How does a small helical protein grip a surface made largely of strands and loops? This site on a DUF4440 domain-containing protein mixes greasy side chains, which favor burial, with polar backbone groups, which need hydrogen-bond partners once water is displaced. A 66-residue minibinder has to accommodate both.

Target: MSQEEKMVLETYQSFQQAMIDKDMDQLRKLTRESVIFTHMSGKKQTRDEFFDDIKNGILNYYQSNLLEVRITYEKPYFHLTGMSELKAKVYGITGTWRLPINQYYMKINGRYLLTGKEDL

Starting binder: QEVDADALIAKARREAKERGVKTGKVLMQFLADDAKIRKNLSEEGTEKISKAIRESGWEGADKYNV

Predicted structure:
């Protein structure tokens, strides 16, 4: 795994921990404003909508483990794909799910940020 | 106005069959899309829905980023 891929993975893990901790400042710091989140329900949310649902307890994350991960460079993005095991209480339902992950990261000012594929 | 969990599960089964997806996916979509359902589930109704999701064998879906 290259140094850049290690830094992308570190950003992913920090973002997962920030979701668990409900750390809004960290969540904003690790993401571009224009990112759209697609939840396991299929619901699509703006960044602010997703963070508000975490803040308000509609979405609660307790544990997030990567079972599989692959990071490839697809200029100008790093493409992270994998399988996550997620323990959460979402929409009132507590469960453990295996979720295919499909995320994009850009290097911006020395940091690797979670972003939308078409983000500028 | 308590949600009838049995009726909701039956509705989800019909929709799941029509769409070719797991019942648990449809139930989760109902909960995600309708706050009135979430707010009006009893403890017993929530357990019925949780059990139905678990028994459907739905483990998640494609193309998620959270």
């Amino acid at each position: 795994m290259s140094q850049e891929e290690k830094m992308v993975l570190e950003t992913y893990q920090s973002f997962q921990q920030a979701m668990i901790d409900k750390d809004m400042d960290q969540l904003r710091k690790l993401t571009r404003e224009s990112v759209i989140f697609t939840h396991m329900s299929g619901k699509k949310q703006t960044r602010d909508e997703f963070f508000d649902d975490i803040k308000n307890g509609i979405l609660n994350y307790y544990q997030s483990n990567l079972l599989e991960v692959r990071i490839t460079y697809e200029k100008p993005y790093f493409h992270l794909t994998g399988m996550s095991e997620l323990k959460a209480k979402v929409y009132g339902i507590t469960g453990t799910w295996r979720l295919p992950i499909n995320q994009y990261y850009m290097k911006i000012n020395g940091r690797y940020l979670l972003t939308g594929k078409e983000d500028l | 106005q308590e949600v009838d969990a049995d009726a909701l599960i039956a509705k989800a089964r019909r929709e799941a069959k029509e769409r070719g997806v797991k019942t648990g996916k449809v139930l989760m979509q109902f909960l995600a899309d309708d706050a009135k359902i979430r707010k009006n589930l009893s403890e017993e109704g929530t357990e019925k829905i949780s059990k139905a999701i678990r028994e459907s064998g739905w483990e998640g879906a494609d193309k998620y980023n959270v």

Every structure and every effect on binding described here comes from computation, not experiment. Each mutant is made from the parent, the best design so far, and compared with it. All changes are in the binder.

## Mutant 1

Q: If L31Y and V66Y are adopted, are they worth keeping?

A: No, predicted binding declines sharply. In the parent, L31 in helix 2 rests on target I93, and the terminal V66 sits against target F37, H39 and F50. The mutant has no reliable pose. Either tyrosine may be too bulky, but the pair cannot be separated.

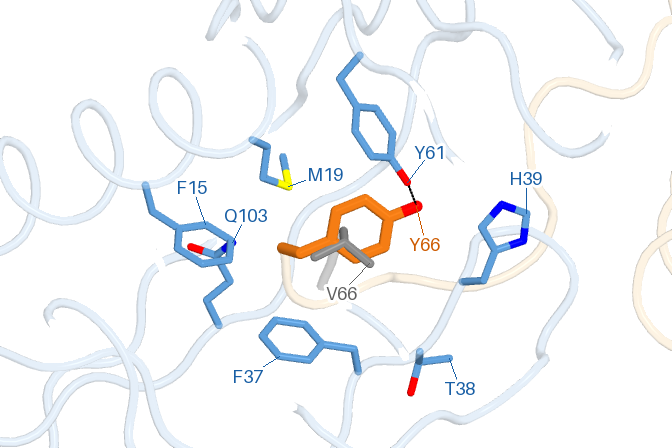
V66Y near target F15, M19, F37 and H39, with the old side chain gray, the new one orange and target residues blue. Dashes in these pictures mark polar contacts in a single prediction; the text counts only contacts that most of the models share.

## Mutant 2

Q: Is binding better after K25Q and W58F, or not?

A: Better, the model predicts. Position 25 in helix 2 makes no lasting contact either way. Loop residue 58 touches target M40 as tryptophan and adds W97 and L99 as phenylalanine, while binder I53 gains target W97 and binder Y64 gains target P100. The smaller ring may settle more easily here, though neither change is tested alone. Both carry forward.

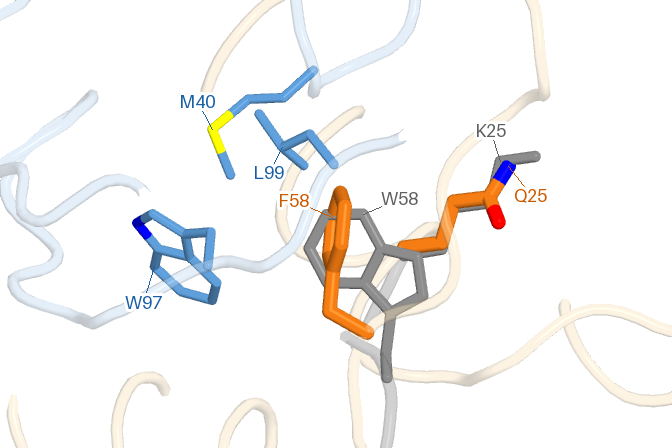
The W58F and K25Q mutant, with target M40, W97 and L99.

## Mutant 3

Q: What happens to affinity when I53Q is introduced?

A: Predicted affinity falls. I53 in helix 4 presses against target I93 and W97, which glutamine only grazes. A polar amide is probably a poor cover for these nonpolar side chains, and a new contact between binder M28 and target Y91 does not compensate.

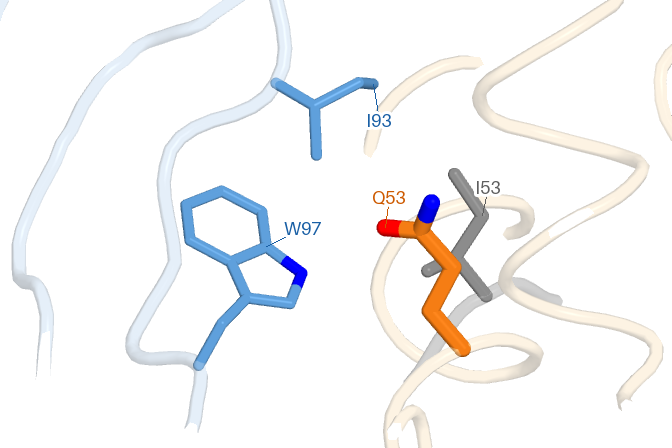
I53Q beside target I93 and W97.

## Mutant 4

Q: Is the R38V mutant a stronger binder than the parent?

A: Yes, it is predicted to be stronger. R38 in helix 3 lies against target Y91, whereas valine meets target G92 and I93. A compact, uncharged side chain plausibly suits this loop better than a long, charged one. Binder V66 also gains a backbone hydrogen bond with target T38. R38V is kept.

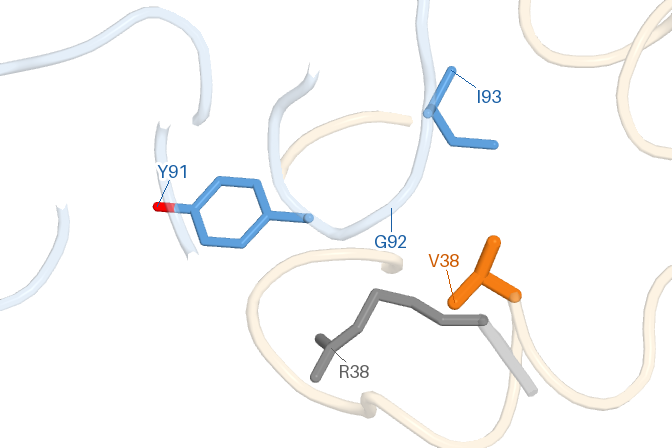
R38V near target Y91, G92 and I93, with the old binder laid onto the new pose.

## Mutant 5

Q: Would L31E and I53R be worth keeping?

A: No, computed binding drops steeply, and no dependable pose emerges. In the parent, L31 covers target I93 and I53 covers target W97. Placing charges against these nonpolar groups is likely costly, although the share of each change is unknown.

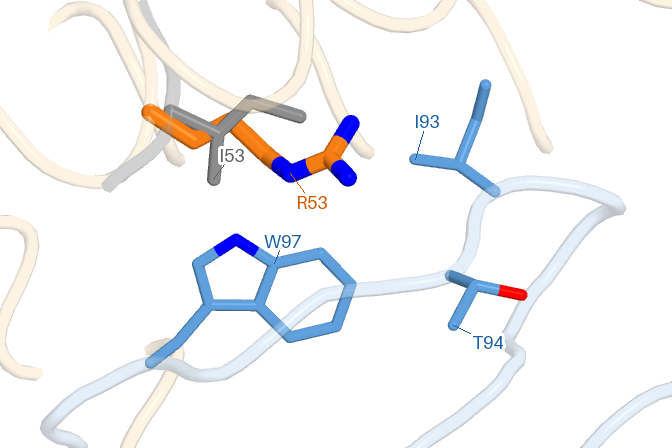
I53R near target I93, T94 and W97, with the mutant laid onto the parent's pose.

## Mutant 6

Q: Is binding better after S50D and F58I?

A: No, it is modelled as worse. In helix 4, S50 hydrogen-bonds to the backbone of target T94, while aspartate bonds to W97 instead. Binder F58 spans target M40, W97, L99 and P100, but isoleucine retains only M40. Binder V38 also loses target I93. Either change could be responsible.

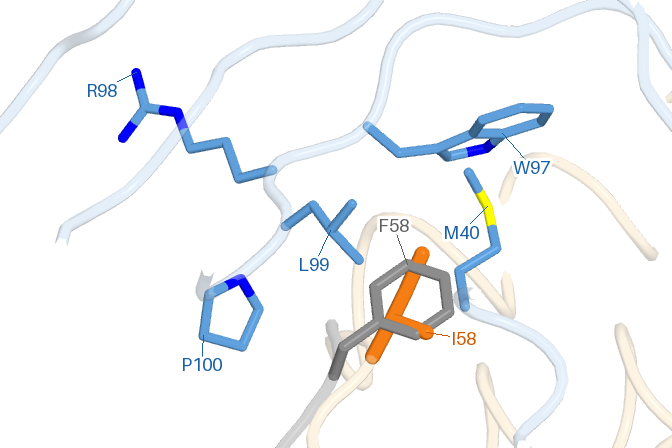
F58I with target M40, W97, L99 and P100.

## Mutant 7

Q: What do M28V and A32V do to affinity?

A: Predicted affinity falls a long way. Both lie in helix 2, where M28 reaches target M40, S41, V90 and W97, and A32 sits against target Y91. The model cannot place the mutant with confidence. Valine branches close to the backbone, so it may strain the helix, fall short at 28 or crowd 32.

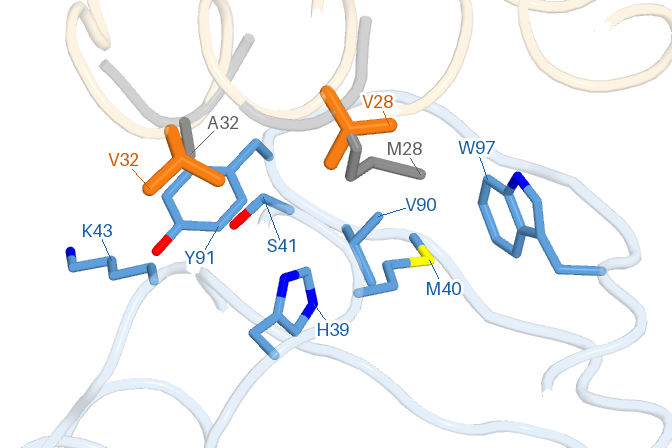
M28V and A32V near target M40, S41, V90, Y91 and W97.

## Mutant 8

Q: Does the L31W and Y64N mutant bind more strongly than the parent?

A: No, it is predicted to be far weaker, with no trustworthy pose. The parent's L31 contacts target I93, and its Y64, in the tail, lies across target T38, H39, M40, L99 and P100. Every mutant that replaces L31 has now fared very badly, which casts suspicion on that position, but each carries a second change.

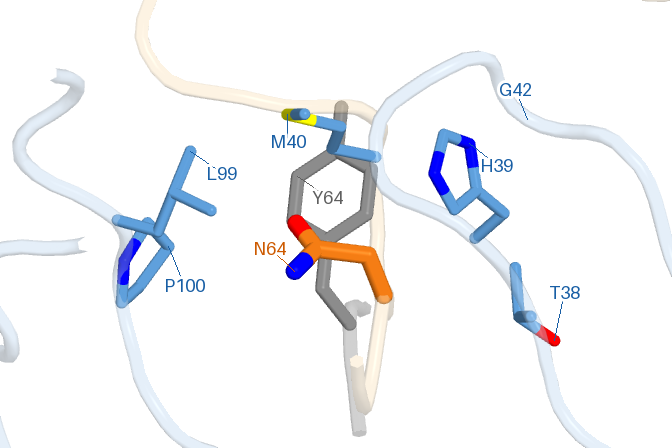
Y64N with target T38, H39, M40, L99 and P100.

## Mutant 9

Q: If T46K and A61F are adopted, do they earn their place?

A: Yes, predicted binding improves. T46 in helix 4 only brushes target I93, whereas lysine lies against it, presumably using its hydrocarbon stem. Loop residue 61 has no consistent contact before or after. Binder L31 gains target Y91, and binder S50 and R54 gain hydrogen bonds to target W97 and T96 respectively, although binder Q25 loses target S41. The gain may come from the interface resettling. Both changes stay.

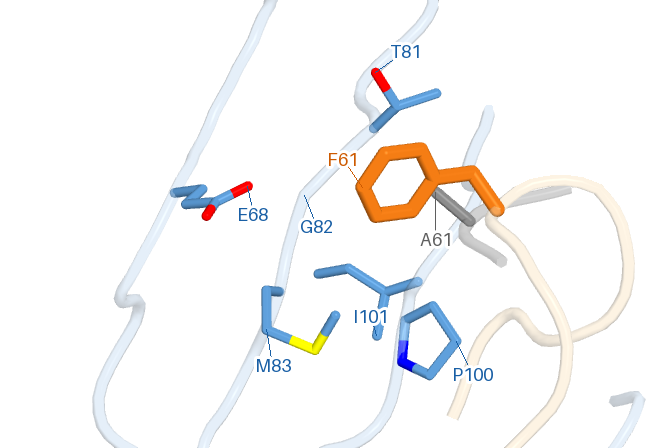
A61F near target G82, M83, P100 and I101.

## Mutant 10

Q: Is binding better after Y64A, or not?

A: Not better; the prediction is about unchanged. Alanine gives up the ring's contacts with target H39, M40, L99 and P100, but keeps the backbone hydrogen bond with N102 and adds one with T38. The backbone may matter more than the side chain here. The parent keeps Y64.

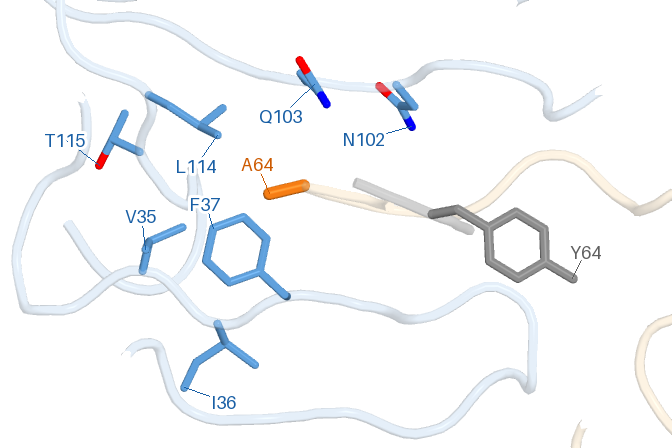
Y64A near target I36, F37, N102 and Q103, with the old binder laid onto the new pose.

## Mutant 11

Q: What happens to affinity with F58E?

A: Predicted affinity holds steady. The ring's packing on target M40, W97, L99 and P100 gives way to glancing contacts with R98 and P100, while binder Q25 regains target S41. The contacts do not explain why so much packing is dispensable. F58 stays.

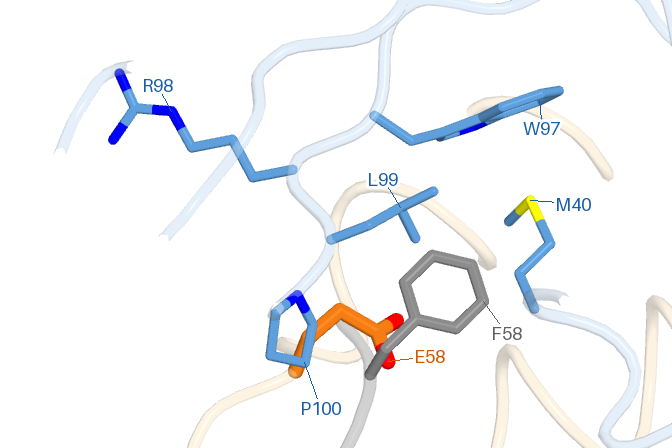
F58E with target M40, W97, R98, L99 and P100.

## Mutant 12

Q: Is the E59N mutant a stronger binder than the parent?

A: No, the two are computed to be roughly equivalent. Either residue at this loop position only skims target P100, so its charge seems unimportant. The tail's contacts shift, with binder Y64 reaching target Y104 and K117 and binder V66 losing target H39. The change is not kept.

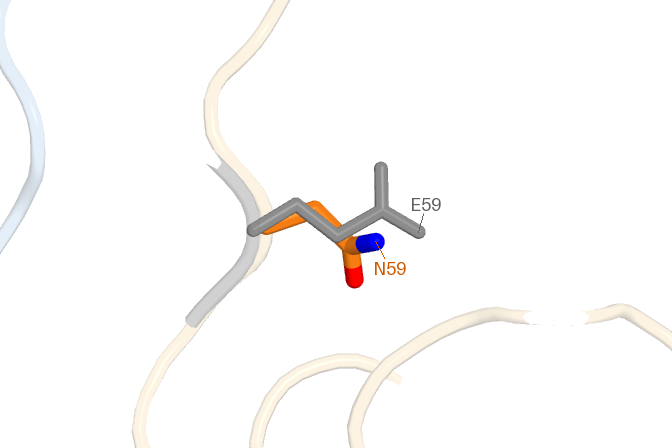
E59N, with no target residue close enough to be drawn.

## Mutant 13

Q: Would going back to tryptophan with F58W be worthwhile?

A: Not especially; predicted binding barely changes. Tryptophan keeps target M40, L99 and P100, and trades W97 for packing on R98 and a hydrogen bond to its backbone. Position 58 appears tolerant in this parent, which cautions against crediting phenylalanine alone for the gain in mutant 2.

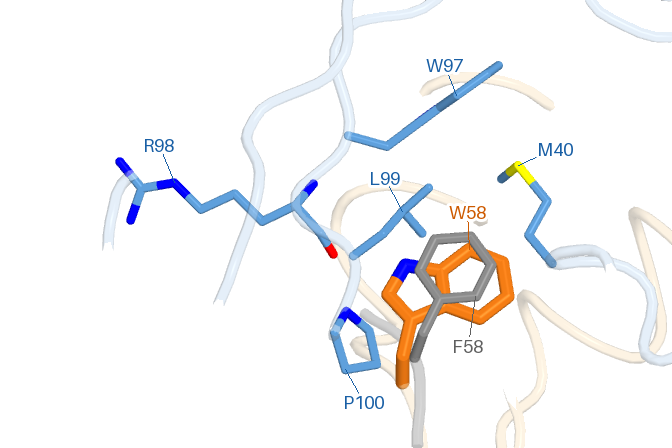
F58W with target M40, W97, R98, L99 and P100.

## Mutant 14

Q: Is binding better after M28L and R54E?

A: Better, yes, by prediction. Leucine at 28 keeps target M40 and S41 but lets go of V90 and W97. In helix 4, glutamate at 54 still lies on target W97, without arginine's hydrogen bond to the T96 backbone. Binder Q25 gains target S41, and binder I49 gains target I93. The benefit may lie in these neighboring contacts, and cannot be assigned to one change. Both carry forward.

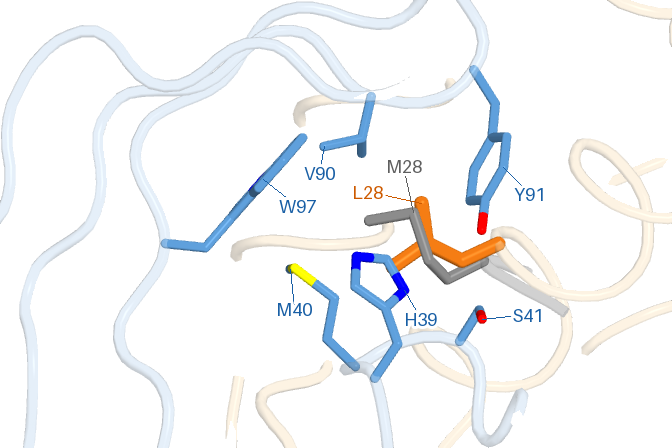
M28L near target M40, S41, V90 and W97.

## Mutant 15

Q: What happens to affinity when E54N and K63G are introduced?

A: Modelled affinity falls. Asparagine still contacts target W97, and tail position 63 swaps a faint touch on target T38 for faint ones on N102 and Q103. Binder F61 and Y64 find new partners, but binder S50 loses its backbone hydrogen bond to target W97, and binder F58 loses target P100. Asparagine may weaken the helix, or glycine may loosen the tail.

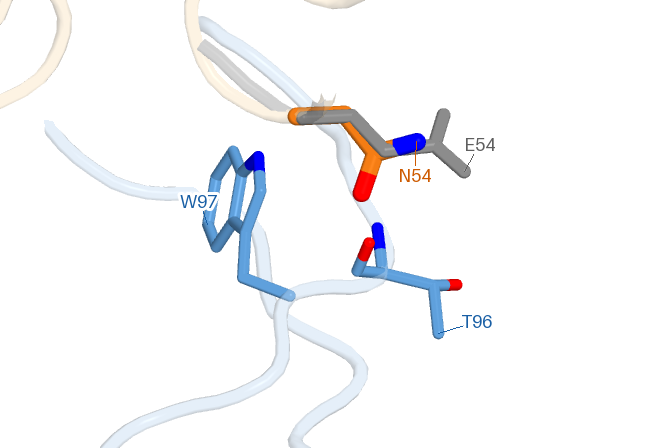
E54N beside target T96 and W97.

## Mutant 16

Q: Is the E54D and V66Q mutant stronger than the parent?

A: No, it is expected to be weaker. Aspartate stays against target W97. Glutamine at 66 retains valine's backbone bonds and its contacts with target F37 and F50, loses H39, and adds M19 and a hydrogen bond to Q16. The bond from binder S50 to target W97 disappears again, hinting that short, helix-weakening residues at 54 disturb it. A polar group among aromatic rings could also cost something.

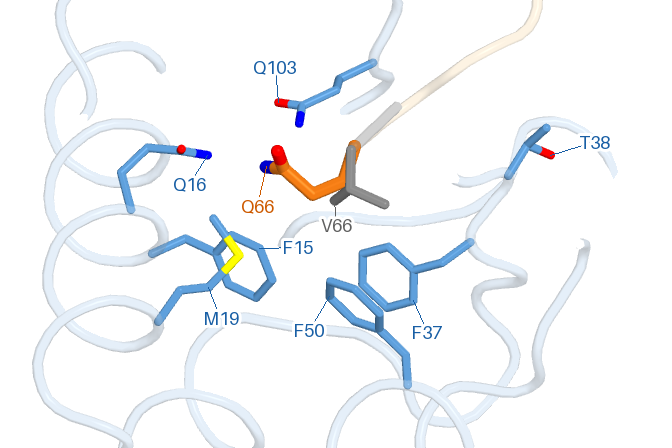
V66Q among target F15, Q16, M19, F37 and F50.

## Mutant 17

Q: If A32L and I49L are adopted, are they worth keeping?

A: No, predicted binding declines. Leucine at 32 keeps target Y91 and adds K43, while position 49 in helix 4 contacts target I93 either way. Binder L28 and Y64 gain packing, but binder F61 loses a backbone hydrogen bond to target N102. Extra bulk at 32 might shift the binder, though I49L could contribute too.

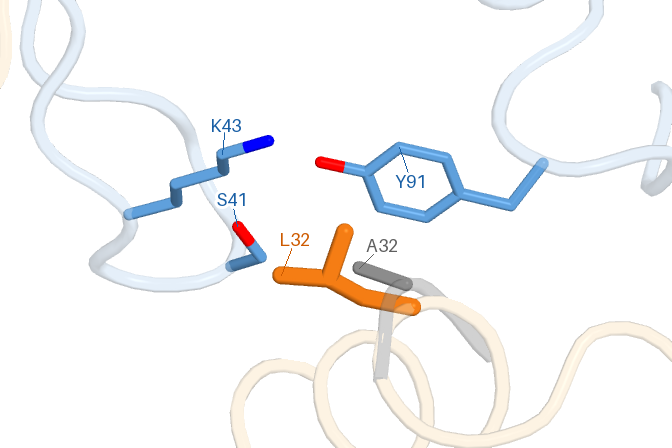
A32L with target S41, K43 and Y91.

## Mutant 18

Q: Is binding better after S50K, or not?

A: It is worse in the prediction. Serine hydrogen-bonds to the backbone of target T94 and, through its own backbone, to W97. Lysine loses both and leans on target I93, while binder V38 loses I93 and binder F58 loses target P100. A small hydroxyl seems to fit this strand especially well. Given the tolerance seen at 58, S50D also looks the likelier cause of the decline in mutant 6.

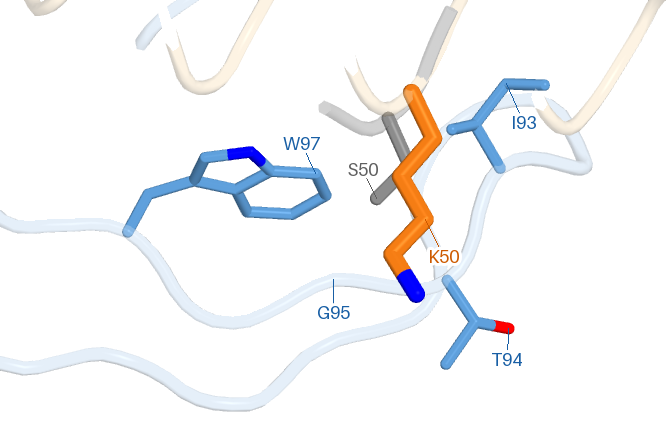
S50K near target I93, T94, G95 and W97.

## Mutant 19

Q: What does Q29E do to affinity?

A: Predicted affinity holds steady. Glutamine and glutamate at this helix 2 position both just brush target S41, so the added charge probably stays in water. The parent is retained.

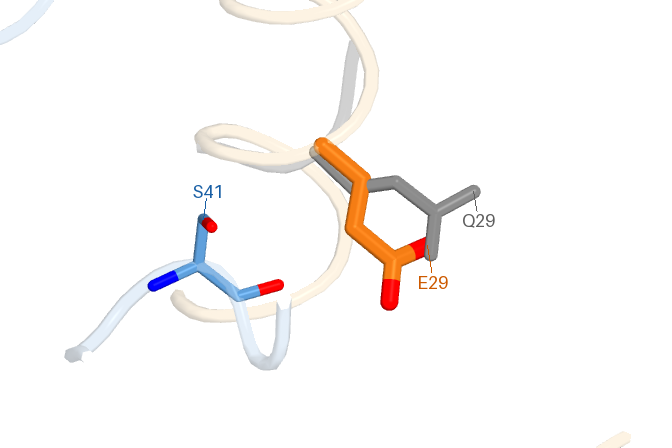
Q29E beside target S41.

## What the target wants

The best design overall is mutant 14, which carries K25Q, M28L, R38V, T46K, R54E, W58F and A61F. It has a confidently modelled interface and is predicted to bind far better than the starting binder.

Final binder: QEVDADALIAKARREAKERGVKTGQVLLQFLADDAKIVKNLSEEGKEKISKAIEESGFEGFDKYNV

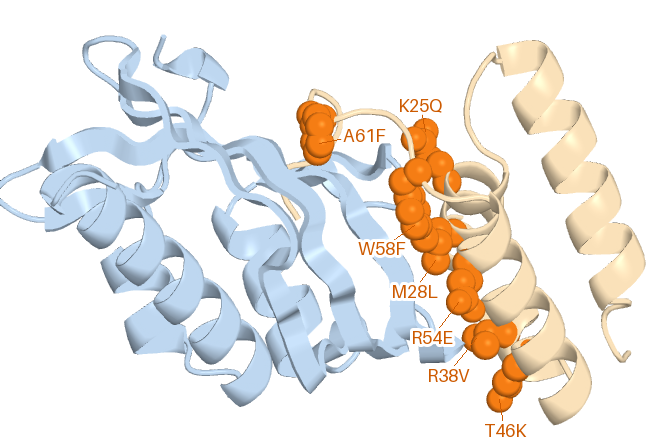
The final complex, with the target pale blue, the binder pale orange and side chains that differ from the start as orange spheres.

The predictions favor a closely fitted nonpolar cover over target Y91, I93 and W97, supplied by binder L31, A32, V38, I49, I53 and the stem of K46, with L28 against target M40 and S41. Single changes support a compact nonpolar residue at 38, a hydrophobic one at 53 and serine at 50, which bonds to the target's strand. The evidence for leucine at 28 and 31, alanine at 32 and glutamate at 54 comes only from paired changes.

In the modelled tail, binder residues 64 to 66 form backbone hydrogen bonds with target T38, M40, N102 and Q103, and V66 fits against target F37, H39 and F50. The side chains at binder positions 29, 58, 59 and 64 tolerate at least some replacement, even where they pack extensively.

The predictions discourage polar or charged residues at 53 and the loss of S50's hydrogen bonds. More tentatively, they argue against bulk or charge at 31, larger residues at 32, short polar residues at 54, and tyrosine or glutamine at 66.